# Fitting a minibinder to a DUF1439 domain-containing protein

How does a small helical protein cover a surface where oily side chains lie beside charged residues and exposed backbone? That is the problem at this site on a DUF1439 domain-containing protein. Nonpolar groups favor burial, while polar groups need partners to replace the water they lose. All structures and binding outcomes here are computed, not measured.

Target sequence: MKLLRIIFTSFVLFTSNPVHSFVIELNEIQINSLMSVYFPLAFNYEQAEIQLTNANVTVKGENKRLQVTAHFKIQQSADFMIGTVTVDGQVAYDKALHKLQIIEPKLINADITESSFKRNDINDWLQKAFHHSLPIIVLLDFKQLNFRGLALQPVRVEVLTKSVLIEI

Starting binder, 73 residues: QEEEELSDEELKKIRKKIKKAVFAILEGIEENGGISESALKAYKKLVKKIDSIEDLEQIFVLAIIALFKALHQ

The binder initially meets the target through helices 1 and 3. Each variant carries binder mutations and is compared with its parent, the best design so far. Target residues are marked as such, and all others belong to the binder.

## I14T, E57F and F68N

What happens when two nonpolar residues turn polar and an acid turns aromatic? I14 touches target H20, E57 meets target F22 and hydrogen-bonds to the target V23 backbone, and F68 lies against target L140, D141, Q144 and L145.

The variant ranks far lower, and the binder shifts. T14 has no lasting contact, F57 loses the hydrogen bond, and N68 touches target L34 and L140, bonding to the former's backbone. Losing several anchors together may explain the drop.

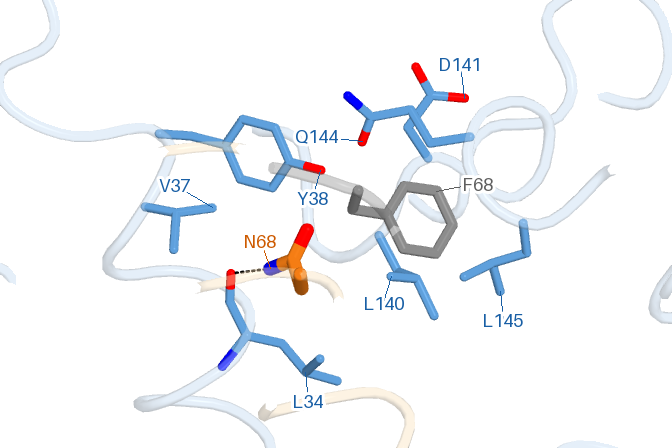
F68N near target L34, L140 and L145, with the old side chain gray, the new one orange and target residues blue. Only one of the repeated predictions is pictured each time, with dashes for its possible hydrogen bonds; some don't hold up in repeat predictions, and the text doesn't count them.

## I14L, A24W and K69T

How does helix 1 take a reshaped side chain and a much larger one, alongside a threonine in helix 3? I14 contacts target H20, A24 rests on target L150, and K69 grazes target S33, S36 and V37.

The set is predicted to be very harmful, and no reliable binding arrangement emerges. Tryptophan may crowd the target loop, though its effect is not isolated.

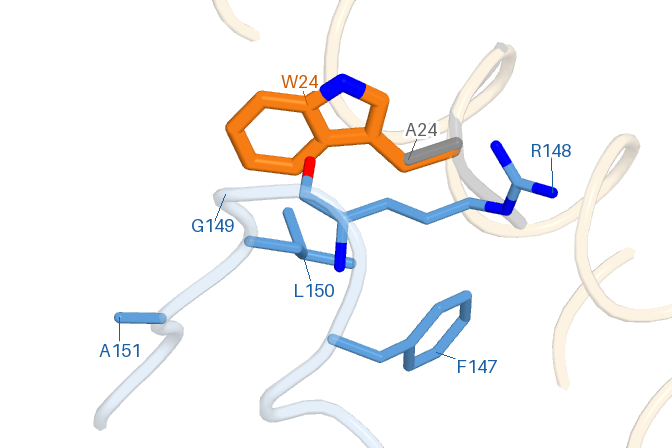
A24W, overlaid on the parent's pose, near target F147, R148 and L150.

## G28Y, F60P and L67V

What follows from adding a ring to helix 1 and a proline and valine to helix 3? G28 skims target F147 and R148, F60 nestles among target F22, I24, L152 and I168, and L67 meets target F147.

This variant scores far below the parent and cannot be placed with confidence. Proline removes the aromatic ring and tends to disrupt helices, making it a plausible cause.

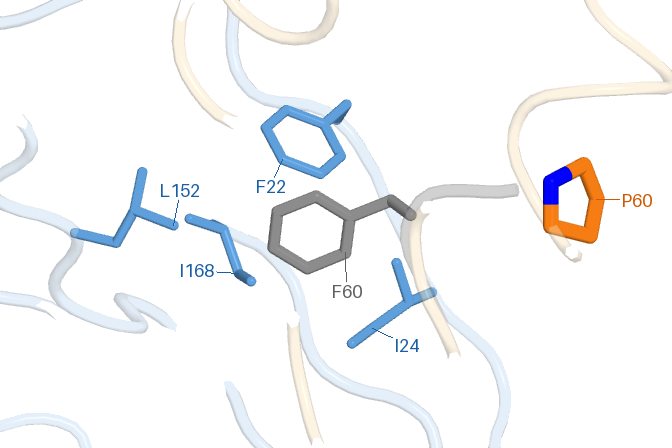
F60P, overlaid on the parent's pose, among target F22, I24, L152 and I168.

## G28I, I65S and H72V

What if position 28 grows while two helix 3 residues shrink? G28 lies just within reach of target F147 and R148. I65 contacts target Q30, S33 and L34, and H72 contacts target V37 and Y38.

The design ranks much lower, with its placement uncertain. Serine may leave target L34 poorly covered, or isoleucine may crowd the target loop.

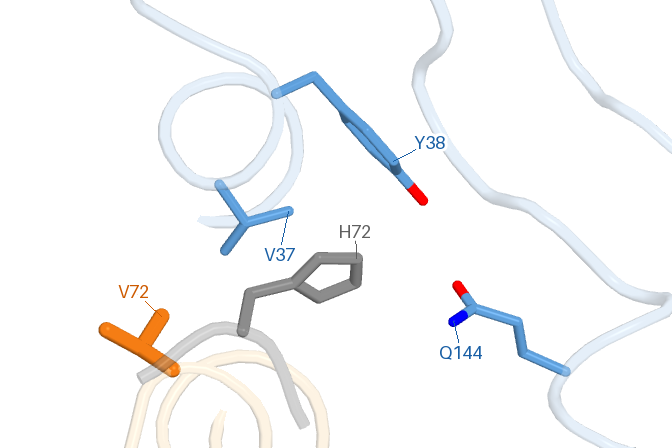
H72V, overlaid on the parent's pose, beside target V37, Y38 and Q144.

## A21M, F60Y and I65L

How do two conservative mutations fare alongside a longer side chain at 21? A21 brushes target L150, F60 occupies the nonpolar cluster around target I24, and I65 leans on the helix bearing target L34.

Together they are predicted to be strongly harmful, leaving no dependable model of the complex. One possibility is that tyrosine's hydroxyl is costly to bury among oily groups.

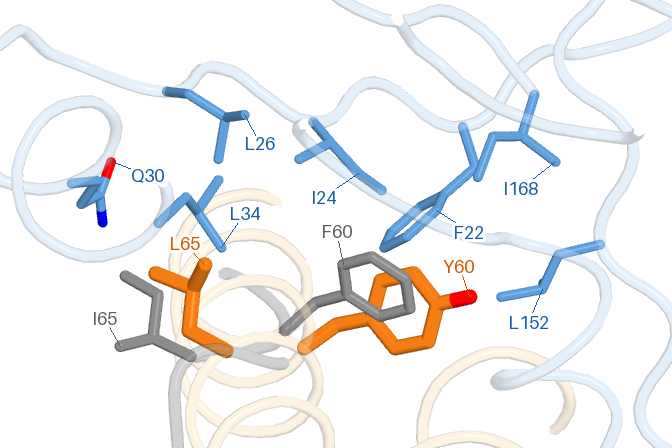
F60Y and I65L with target F22, I24, Q30, L34 and L152.

## A24D, V61M and L67W

What comes of one new charge and two bulkier side chains? A24 touches target L150, V61 sits against target I24, L26 and Q30, and L67 meets target F147.

The variant scores far below the starting design, which remains the parent. Its contacts cannot be read reliably, but an acid beside leucine and crowding along helix 3 are both possible liabilities.

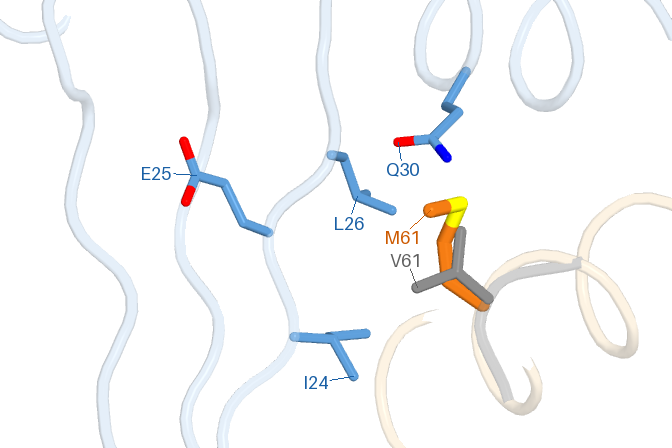
V61M, overlaid on the parent's pose, near target I24, L26 and Q30.

## L6K, K17R and K20R

What changes when two lysines become arginines and a loop leucine becomes lysine? K17 in helix 1 lies against target F22 and hydrogen-bonds to the target I168 backbone. L6 and K20 make no consistent contact.

This variant ranks higher and becomes the parent, carrying all three mutations forward. R17 bonds to the backbones of both target H20 and I168, K6 grazes target S21, and R20 stays unengaged. Arginine's broad array of hydrogen-bond donors could explain the gain, although the credit cannot be divided.

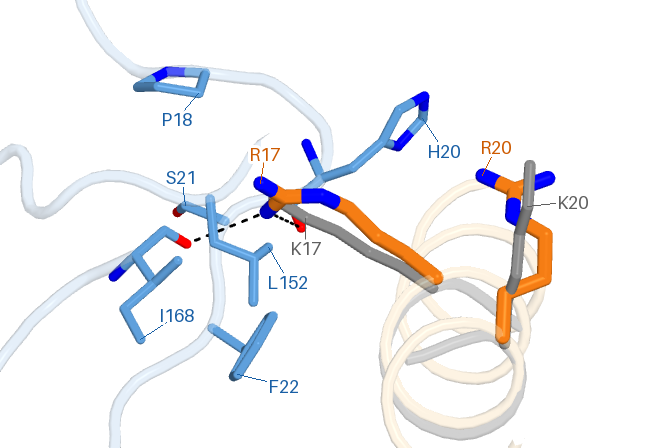
K17R and K20R with target H20, F22 and I168.

## E3Y, K48R and F68V

What is the effect of adding a ring near the N-terminus, removing one from helix 3 and swapping bases in helix 2? E3 and K48 have no regular target partner, whereas F68 now touches target L34, V37, L140, D141, Q144 and L145.

The combination is predicted to be helpful, and all three mutations pass into the new parent. Y3 rests on target F22 and hydrogen-bonds to the target V23 backbone, a bond that E57 gives up. Neighboring E2 gains contact with target V23 and a salt bridge to target R156. V68 keeps only target L34 and V37, so recruiting the N-terminal loop may outweigh the contacts lost.

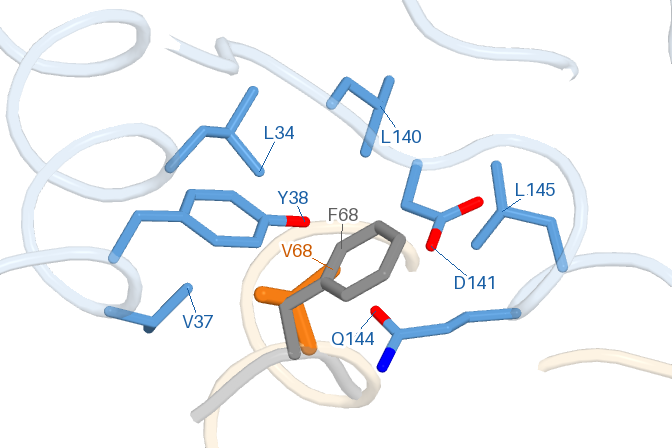
F68V with target L34, V37, L140 and L145.

## F60E, L67M and L71E

How does helix 3 respond to two acids and a methionine? F60 contacts target F22, I24, L152 and I168, L67 now meets target L145, and L71 touches target Q144.

The result ranks far lower and has no well-defined position on the target. Burying a carboxylate in place of F60 would probably cost hydration with little in return.

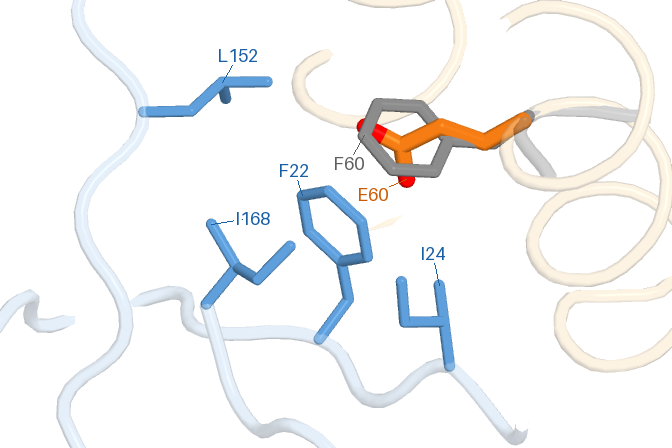
F60E, overlaid on the parent's pose, among target F22, I24, L152 and I168.

## R17F, E27F and F60M

What if two charged residues become aromatic while an aromatic one becomes flexible? R17 touches target P18 and F22 besides making its backbone bonds, E27 forms a salt bridge with target R148, and F60 sits in the nonpolar cluster.

These mutations are predicted to be very harmful, and the binding geometry is unresolved. Phenylalanine's side chain can make neither kind of polar link, and methionine may fill the cluster less well than a flat ring.

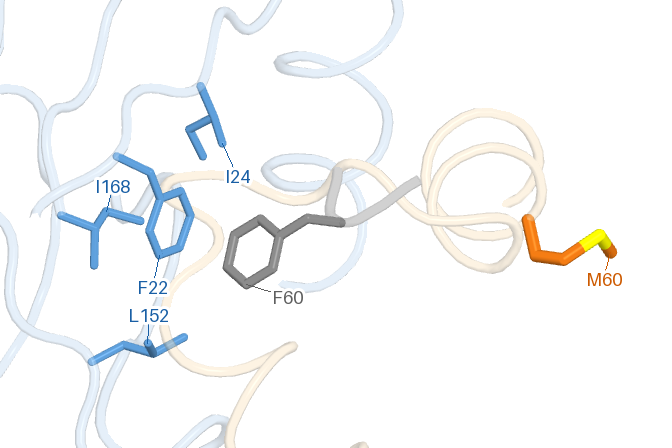
F60M, overlaid on the parent's pose, among target F22, I24, L152 and I168.

## A24I, N32K and H72N

What does a branched residue at 24 do alongside two polar swaps? A24 touches target L150, N32 has no persistent contact, and H72 meets target V37.

The variant scores about level with the parent, which is retained. I24 reaches target F147 as well as L150, and N72 still meets target V37, while E27 loses its packing against target R148. These small changes may cancel.

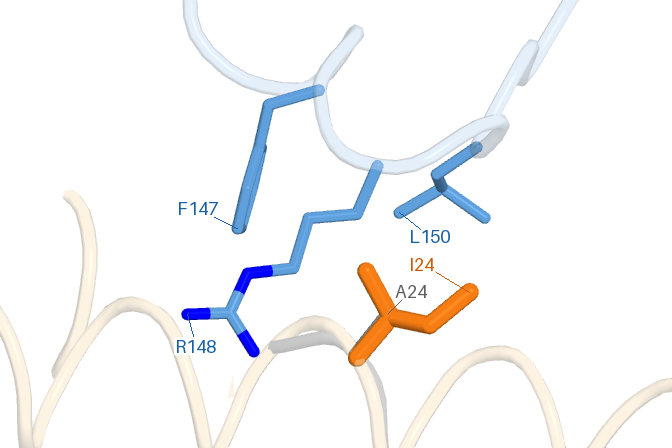
A24I beside target F147, R148 and L150.

## E2Y, E27K and V68A

What results from replacing two acids and trimming a valine? E2 touches target V23 and pairs with target R156, E27 pairs with target R148, and V68 contacts target L34 and V37.

The set is predicted to be harmless but offers no clear gain, so it is not kept. Y2 lies against target V23 and hydrogen-bonds to target S21 and E167. K27 sits near the like charge of target R148, and A68 retains only target V37. The new hydrogen bonds may offset the lost salt bridges, or those bridges may contribute little.

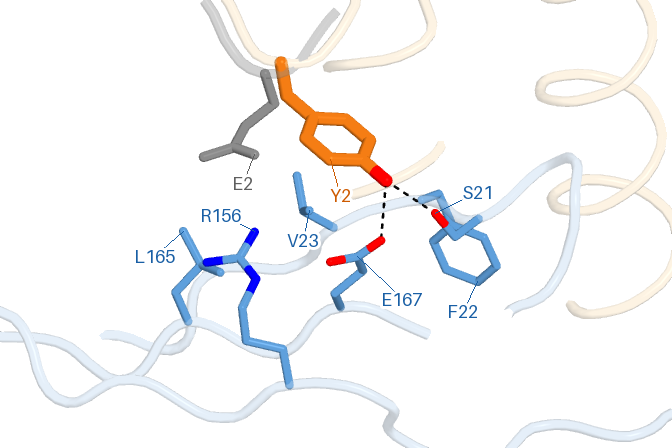
E2Y with target S21, V23, R156 and E167.

## Y3K, A21P and F60T

How does the binder fare with two rings replaced and a proline in helix 1? Y3 engages target F22 and V23, A21 lightly touches target L150 and L152, and F60 spans the nonpolar cluster.

It scores far below the parent. K3 disengages, and E2 loses its target partners too. P21 contacts target F22 and L152, but T60 reaches only target F22 and I24. A released loop, an underfilled cluster and helix strain could all contribute.

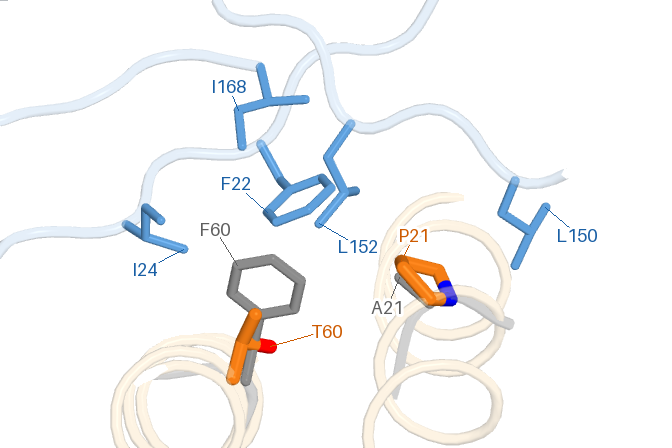
F60T and A21P with target F22, I24, L150, L152 and I168.

## E10V, I64V and L71V

What happens when three residues shorten to valine? E10 grazes target H20, I64 lies against target L140 and L145, and L71 meets target Q144.

The variant ranks about the same, and the parent stays. V64 keeps both partners, while V10 and V71 only brush theirs. Valine seems to preserve enough nonpolar surface at 64, and the other two positions may be peripheral.

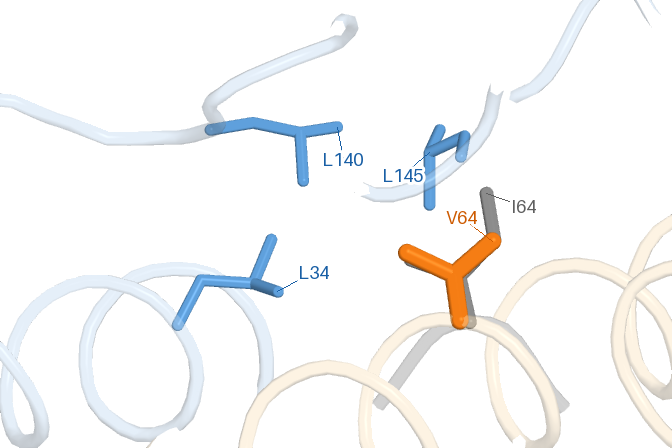
I64V near target L34, L140 and L145.

## R17Q, I65H and L71Y

What do a neutral amide in helix 1 and two polar rings in helix 3 bring? R17 bonds to the backbones of target H20 and I168, I65 contacts target Q30 and L34, and L71 touches target Q144.

This design ranks much lower. H65 and Y71 gain hydrogen bonds to the backbones of target Q30 and Q144, respectively, but Q17 merely skims target V19 and S21, and I14 loses target H20. The new bonds apparently cannot compensate for loosening helix 1 or placing a polar ring against target L34.

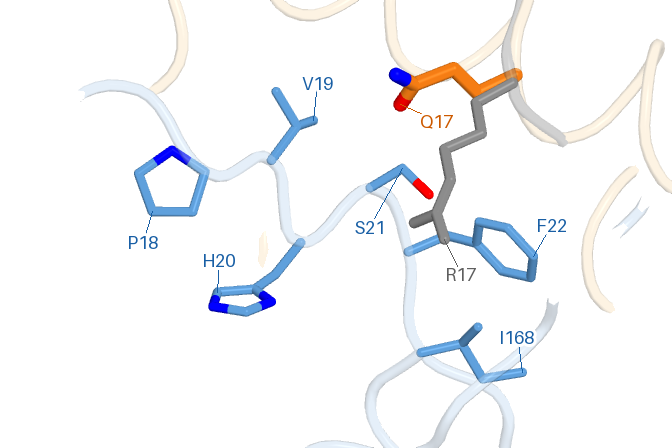
R17Q with target V19, H20, S21, F22 and I168.

## What does this target want from a binder?

The best design carries E3Y, L6K, K17R, K20R, K48R and F68V. It ranks far higher than the start and has a confidently predicted interface.

Final sequence: QEYEEKSDEELKKIRKRIKRAVFAILEGIEENGGISESALKAYKKLVRKIDSIEDLEQIFVLAIIALVKALHQ

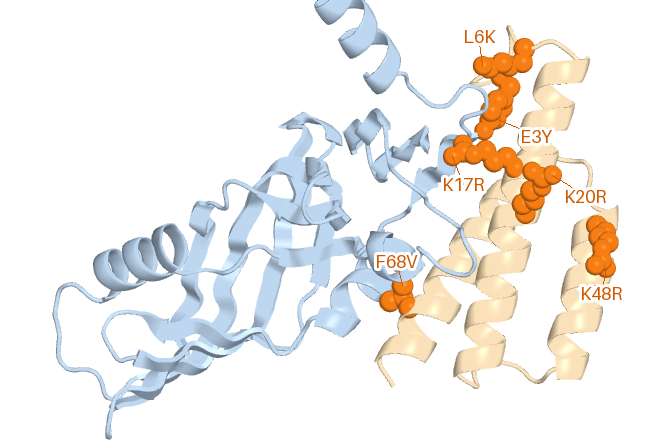
The final complex, with the target pale blue, the binder pale orange and side chains that differ from the start as orange spheres.

The predictions favor a nonpolar face on helix 3, with F60 among target F22, I24, L152 and I168, supported by aliphatic residues at 61, 64, 65 and 67. Position 68 does not need a ring. They also favor side chains that reach the target's backbone: arginine at 17 for target H20 and I168, and tyrosine at 3 for target V23, with its ring against target F22.

The edges appear more forgiving. E2 pairs with target R156, and E27 and E31 with target R148, yet particular substitutions at 2, 24, 27, 71 and 72 are tolerated in combination.

The predictions argue against replacing F60, stripping the backbone bonds from positions 3 and 17, putting proline in the contact helices, or making 65 polar. Every variant that changes F60 or I65 ranks far lower, even with similar side chains. Each also carries other mutations, so these preferences remain inferences about individual positions.